The binder covered a patch on a bacterial pyridoxamine 5'-phosphate oxidase family protein, where charged helical residues lay beside a set of loops. All structures and outcomes here were computed, and none came from an experiment.

Target sequence: MARVLGDTLPKEIMQALDGRYLERKFGSAYLMVTSDADGTPRPCMLSAGEVLARDEKTLRVGLWPHSNTSRNLARGSPVLICFVAPGTVLYVKGRARPLAPVEGVDIARFEVTVTVVESDLHEGLPVVQGISFTSETGDIGPILDGWRRVLAALAAD

Starting minibinder: SEIENERVRNAQRTLEEATEEEQEDFAAFLKEETGDDESDDSVAEAALGFLIGVFPRQISLGADEFKRLIREGNPAALELLRVIRSFLER

Modelled complex:
């Protein structure tokens, strides 16, 4: 069912993960899967404030340094990002390398090189919405501020 | 169908209710992505790429569905296409 599209990020992903319009993007999540040391798949949820498309071949991901996902990427786990959105089911596969920490920002940074992009959209059954969440308080300002700091760190060389 | 029409009308509302900055960025993106190819398919693909990426919580219309509805002469889709093209002319 999945069809190989190539090895570059489609427009939808480039626009979703460009670090802009974070208020509009709040409430959408994307699944990232890595492999634990024993081969067990480990999912985590990423937002537009935790992943940055540097160009059509490259994503950067910011993770808590002590998370199991961060340890998996540091160990060399393959990466799968599932981008599900209206009319879209995309599987981005790649390999990660750790990046040097940014002084004053407590995140583990990884650069993911895209190796394969697949589409798994089923004709006749269009997806109308991806994974969504909300905030109980409604005031998302502090969350957006944190995301901006993470994205600035991801953009740094 | 009416379900399809609702998705098209919702996309149009989202674009029309977007902020001035979002609409200016949309217009710039359209011009860059279509380049010399301003065919219906090229314009539709570029437009929905932006709308799906920037407004993931408001949009439920996919690019392939939109292109099909245009080819079928769906009136709502043709109106959305006309609105999208007005941004190319800015």
């Amino acid at each position: 069912m999945a069809r190989v599209l190539g090895d570059t990020l489609p427009k939808e992903i480039m626009q979703a993960l460009d670090g802009r319009y974070l208020e509009r993007k709040f409430g959408s999540a994307y699944l990232m899967v890595t492999s634990d040391a024993d081969g067990t798949p480990r999912p985590c949820m990423l937002s537009a404030g935790e992943v940055l498309a540097r160009d059509e071949k490259t994503l950067r991901v910011g993770l808590w340094p002590h998370s199991n996902t961060s340890r998996n990427l540091a160990r060399g786990s393959p990466v799968l990002i599932c981008f599900v959105a209206p009319g879209t089911v995309l599987y981005v596969k790649g390999r990660a390398r750790p990046l040097a920490p940014v002084e004053g920002v407590d995140i583990a940074r990884f650069e993911v090189t895209v190796t394969v992009v697949e589409s798994d959209l089923h004709e006749g059954l269009p997806v109308v919405q991806g994974i969504s969440f909300t905030s109980e308080t409604g005031d998302i300002g502090p969350i957006l501020d944190g995301w901006r700091r993470v994205l600035a760190a991801l953009a740094a060389d | 169908s009416e379900i399809e029409n609702e998705r098209v009308r919702n996309a149009q509302r989202t674009l029309e209710e977007a902020t001035e900055e979002e609409q200016e960025d949309f217009a710039a993106f359209l011009k860059e992505e279509t380049g010399d190819d301003e065919s219906d398919d090229s314009v539709a693909e570029a437009a929905l790429g932006f709308l799906i990426g920037v407004f993931p919580r408001q949009i439920s219309l996919g690019a392939d569905e939109f292109k099909r509805l245009i080819r079928e002469g769906n009136p709502a889709a043709l109106e959305l296409l006309r609105v999208i093209r007005s941004f190319l002319e800015r």

The binder's second helix faced target Lys11, Gln15, Arg20, Tyr21 and Arg24. Its third helix and the following loop reached target Glu12, Gly27, Ser28, Pro86 and Val128. This design was the first running best. Below, residues belong to the binder unless assigned to the target.

## Trial 1

Leucine went in place of Asp25, which had formed a salt bridge with target Arg20 and hydrogen-bonded to target Tyr21. Glutamine replaced Arg57, which had rested on target Gly27. Relative to the running best, the pair greatly weakened the predicted association. No reliable pose emerged, perhaps because leucine could supply neither of the aspartate's polar bonds.

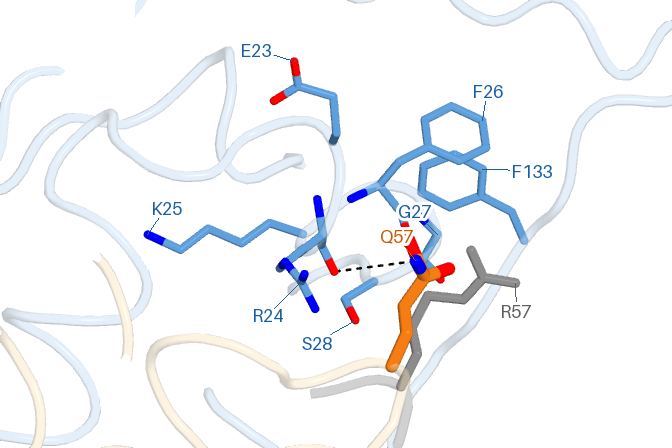
Glutamine in place of Arg57 near target Gly27 and Ser28, with the old side chain gray, the new one orange and target residues blue. These views use one predicted model apiece and draw its polar contacts as dashes; only those that persist from model to model count as bonds in the text.

## Trial 2

Arginine replaced Glu45, which had grazed target Lys11, and glutamine replaced Phe50, which had grazed target Gln15. For this binder, the modelled association was strongly disfavored relative to the running best. Its placement was uncertain, and such faint original contacts did not explain the loss.

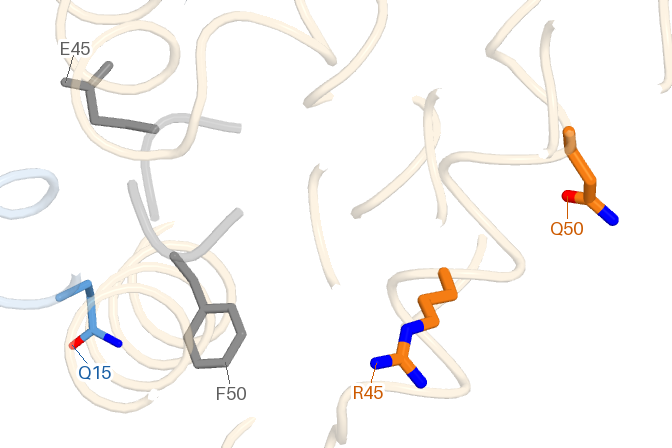
Arginine in place of Glu45 and glutamine in place of Phe50, overlaid on the earlier pose with target Gln15.

## Trial 3

Tryptophan replaced Arg7, which had brushed target Pro126 and Val128. Serine replaced Glu21, and asparagines replaced Glu22 and Glu33, removing the salt-bridge partners of target Arg20, Arg24 and Lys11, respectively. So modified, the binder fell sharply in predicted affinity. It found no dependable pose, plausibly because this basic surface needed the missing acids.

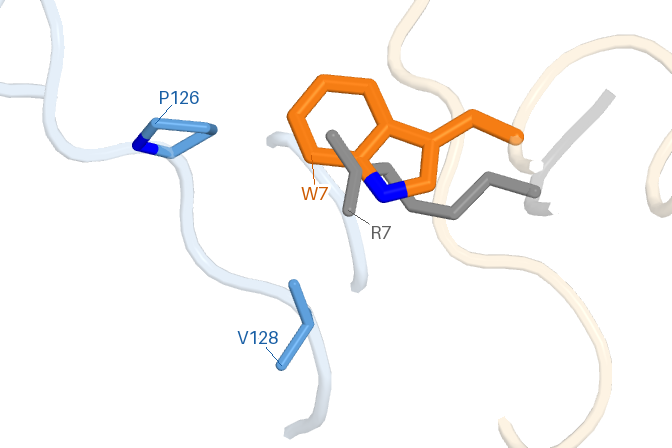
Tryptophan in place of Arg7, with target Pro126 and Val128.

## Trial 4

Tryptophans replaced Glu22, the partner of target Arg24, and Ser60, which had touched target Val128. Leucine replaced Ile52, which had lain against target Glu12, and tyrosine replaced Leu61, near target Pro86. This variant was expected to bind far less avidly than the running best. It could not be placed with confidence; added bulk or the lost acid may have been responsible.

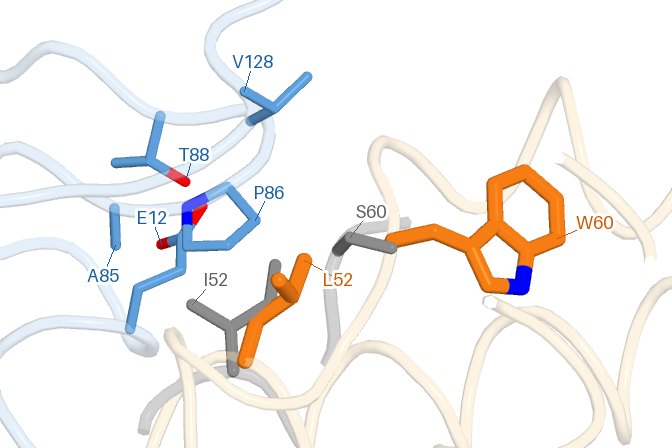
Leucine in place of Ile52 and tryptophan in place of Ser60, with target Glu12, Pro86 and Val128.

## Trial 5

Lysine replaced Glu22 and arginines replaced Asp25 and Glu33, reversing the charges facing target Arg24, Arg20 and Lys11. Tryptophan replaced Phe50, near target Gln15. The variant behaved in the model as a severely compromised binder. No convincing pose remained, probably because attraction had turned into repulsion.

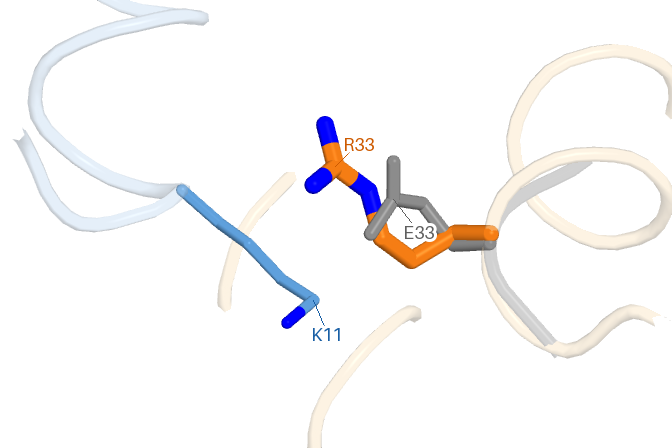
Arginine in place of Glu33, overlaid on the earlier pose with target Lys11.

## Trial 6

Tyrosine replaced Ile52 and tryptophan replaced Val54, which had touched target Glu12 and Tyr21, respectively. Valine replaced Gly53, close to target Gln15 and Ala16, and lysine replaced Pro56, which had met target Lys25 and Ser28. Together they greatly weakened the predicted association relative to the running best. The pose was unresolved, and larger side chains may have crowded this closely fitted stretch.

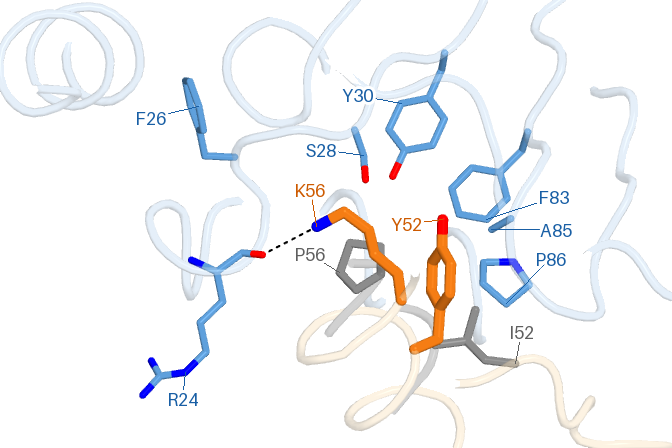
Lysine in place of Pro56 and tyrosine in place of Ile52, with target Arg24, Ser28 and Phe83.

## Trial 7

Threonine replaced Gly49, which had skimmed target Lys11, Glu12 and Gln15, and glutamine again replaced Arg57, beside target Gly27. For this binder, the predicted association was favored over the running best, and both substitutions were carried forward.

Thr49 packed against target Lys11 and Glu12, apparently filling a gap. Gln57 hydrogen-bonded to the backbone of target Gly27 and to target Ser28 and Ser132, as suits an amide that can both donate and accept. Credit could not be divided, but the result pointed to Leu25 as the likelier problem in trial 1.

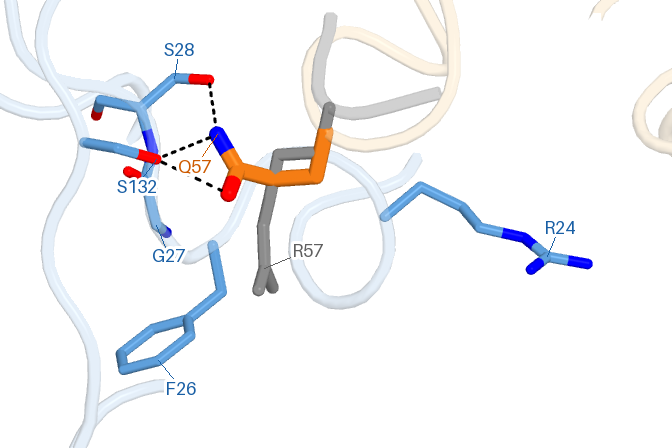
Glutamine in place of Arg57, with target Gly27, Ser28 and Ser132.

## Trial 8

Threonine replaced Glu22, which had packed against target Tyr21 and paired with target Arg24. Proline replaced Glu45, which had sat near the like charge of target Glu12. With these substitutions, predicted affinity fell steeply. No trustworthy pose was found. Losing the salt bridge or putting proline into a helix could have outweighed any relief from repulsion.

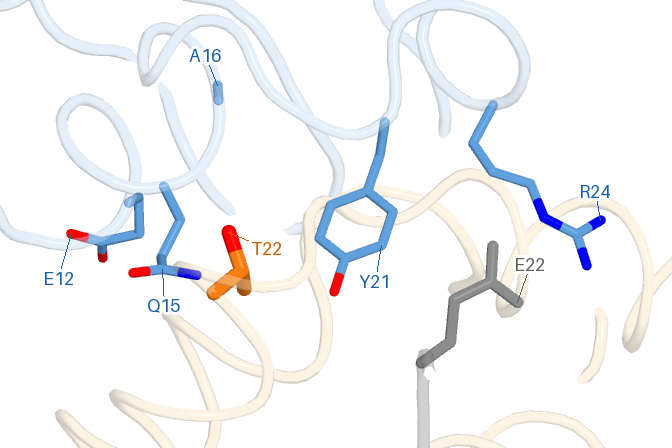
Threonine in place of Glu22, overlaid on the earlier pose with target Tyr21 and Arg24.

## Trial 9

Serine replaced Phe29, which had leaned on target Gln15, and glutamate replaced Gly53, which had lightly touched target Glu12, Gln15, Ala16 and Lys25. The variant was predicted to bind much less avidly than the running best.

Ser29 hardly reached target Gln15. Glu53 pressed against target Glu12, Gln15, Ala16 and Phe83, while Glu22 and Ile52 lost some packing. The new side chain may have wedged the surfaces apart, so added contact need not mean a better fit.

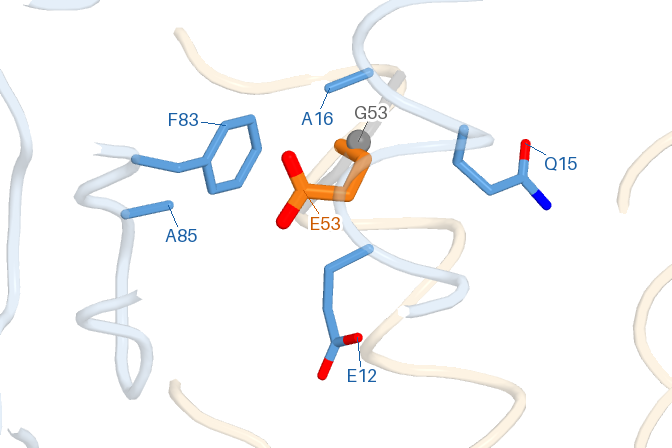
Glutamate in place of Gly53, with target Glu12, Gln15, Ala16 and Phe83.

## Trial 10

Asparagine replaced Glu33, the partner of target Lys11, and aspartate replaced Glu38, which had no lasting contact. Glycine replaced the hydrogen-bonding Gln57, and phenylalanine replaced Ser60, beside target Val128. The variant behaved computationally as a compromised binder.

Asn33 held target Lys11 by a hydrogen bond rather than a salt bridge, Gly57 merely grazed target Ser28, and Phe60 met target Gln129. The lost polar bonds were a likely cost.

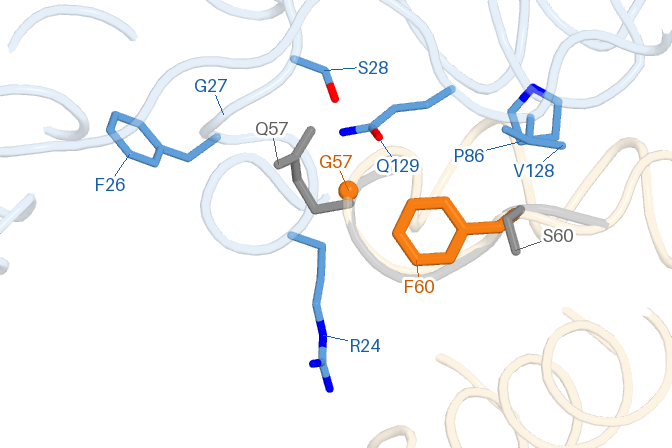
Glycine in place of Gln57 and phenylalanine in place of Ser60, with target Ser28, Val128 and Gln129.

## Trial 11

Phenylalanine replaced Glu21 and serine replaced Asp25, both partners of target Arg20. Aspartate replaced Glu33, opposite target Lys11, and alanine replaced Leu61, near target Pro86. Relative to the running best, these substitutions weakened the modelled association.

Phe21 packed on target Tyr21, Ser25 hydrogen-bonded to it, and Asp33 preserved its salt bridge. However, target Arg20 lost both acids, a probable cause, and Gln57 let go of target Ser132.

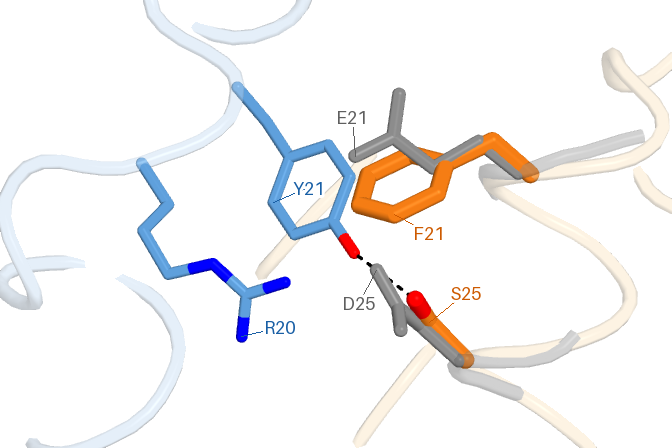
Serine in place of Asp25 and phenylalanine in place of Glu21, with target Arg20 and Tyr21.

## Trial 12

Arginine replaced Ala63, threonine Glu65, valine Ile70 and glutamate Ala76. None of the old residues, all in the last two helices, had consistently touched the target. For this binder, the computed association was favored over the running best, and all four substitutions were kept.

Arg63 formed a salt bridge with target Glu12, Thr65 brushed target Pro126, and the other two stayed out of contact. Phe50 settled onto target Gln15, and Glu45 no longer crowded target Glu12. The new charge pair was the likeliest contributor, though it was never tested alone.

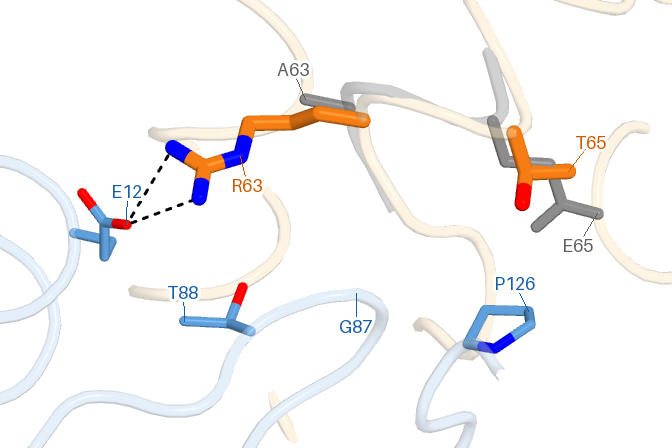
Arginine in place of Ala63 and threonine in place of Glu65, with target Glu12 and Pro126.

## Trial 13

Lysine replaced Glu17, which had grazed target Arg24, and glutamine replaced Glu22, that arginine's salt-bridge partner. Alanine replaced Val54, against target Tyr21, and valine replaced Ser60, against target Val128. Thus modified, the binder dropped far in predicted affinity.

Gln22 still touched target Tyr21 but lost the salt bridge, and Ala54 no longer reached that ring. Val60 shifted to target Pro86, while Gln57 exchanged its backbone bond to target Gly27 for one to target Gly130. A looser hold around target Tyr21 and Arg24 may have let the binder slip.

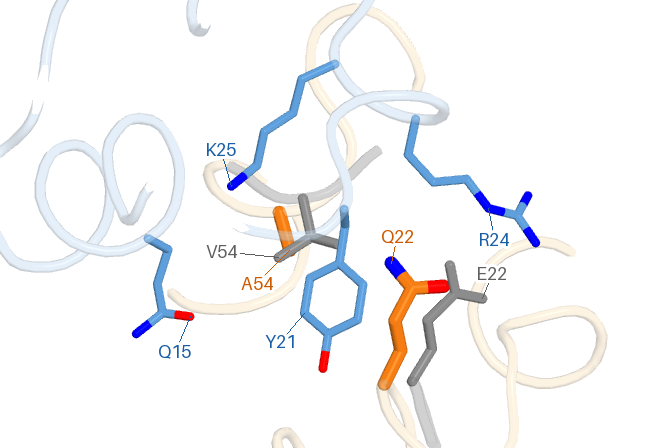
Alanine in place of Val54 and glutamine in place of Glu22, with target Tyr21 and Arg24.

## Trial 14

Phenylalanine replaced Glu21, a partner of target Arg20, and tyrosine replaced Phe50, against target Gln15. Arginine replaced Ile52, which had touched target Glu12 and Pro86, and glutamate replaced Gly53, near target Ala16. This variant was expected to bind far less avidly than the running best. It lacked a credible pose, consistent with crowding at position 53, although the other substitutions could have contributed.

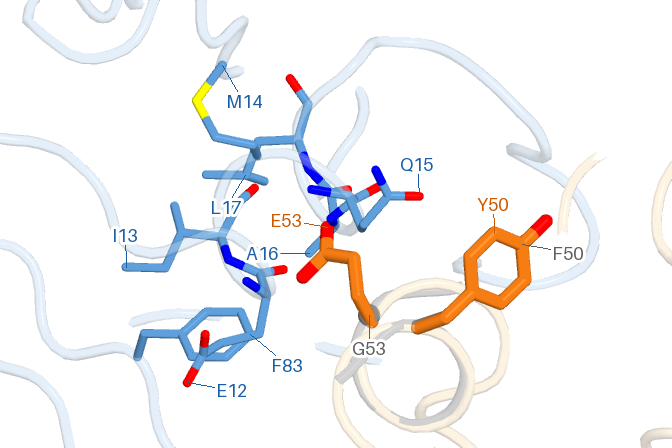
Glutamate in place of Gly53 and tyrosine in place of Phe50, overlaid on the earlier pose with target Glu12, Gln15 and Ala16.

## Trial 15

Tyrosine replaced Phe55, which had packed against target Arg24, and arginine replaced Gln58, which had only grazed it. The variant was modelled as roughly equivalent to the running best and was not kept.

Tyr55 preserved the aromatic packing. Arg58 brought a like charge near target Arg24, possibly offset by a new hydrogen bond from Arg63 to target Thr88.

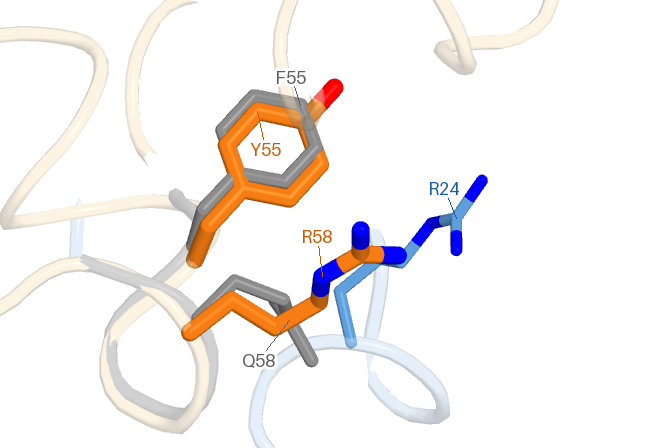
Tyrosine in place of Phe55 and arginine in place of Gln58, with target Arg24.

## Trial 16

Glycine replaced Gln57, which had bonded to target Gly27, Ser28 and Ser132, and asparagine replaced Gly62, near target Pro86 and Gly87. Relative to the running best, the pair weakened the predicted association.

Asn62 packed against both neighbors, but Gly57 made no hydrogen bonds, and Phe50 and Ile52 lost their packing. As in trial 10, removing the glutamine probably loosened the loop's grip.

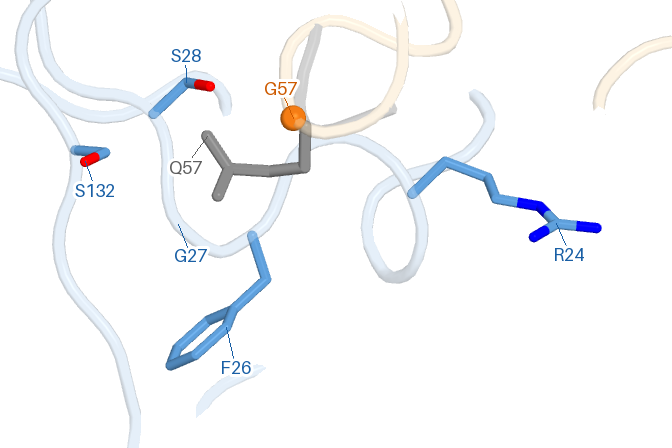
Glycine in place of Gln57, with target Gly27, Ser28 and Ser132.

## What the target wanted

The overall best came from trial 12 and carried Thr49, Gln57, Arg63, Thr65, Val70 and Glu76. It was predicted to bind far better than the start, with a confidently modelled interface.

Final sequence: SEIENERVRNAQRTLEEATEEEQEDFAAFLKEETGDDESDDSVAEAALTFLIGVFPQQISLGRDTFKRLVREGNPEALELLRVIRSFLER

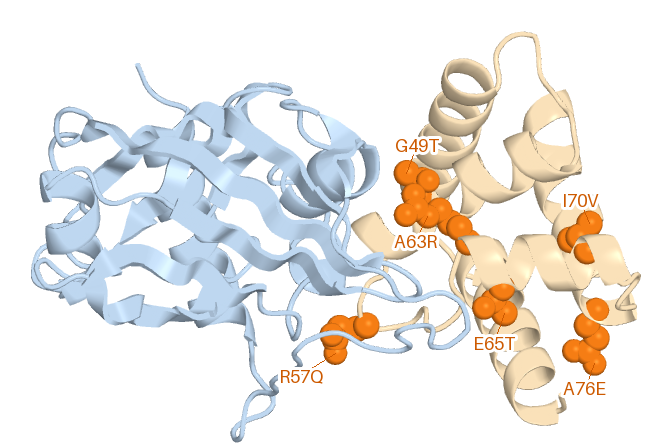
The final complex, with the target pale blue, the binder pale orange and side chains differing from the start as orange spheres.

The predictions favored matched charges: acids at binder positions 21 and 25 for target Arg20, at 22 for target Arg24 and at 33 for target Lys11, with arginine at 63 for target Glu12. They also favored glutamine at 57 to hydrogen-bond with the target's loops, and threonine at 49 against target Lys11 and Glu12.

Packing came from Phe29 and Phe50 on target Gln15, Ile52 on target Glu12 and Pro86, Val54 on target Tyr21, Pro56 on target Lys25 and Ser28, and an aromatic ring at 55 on target Arg24. Because substitutions always came in groups, each preference remained an inference. The predictions argued against neutralizing or reversing those acids, stripping the side chain from position 57, or enlarging Gly53 or Ser60.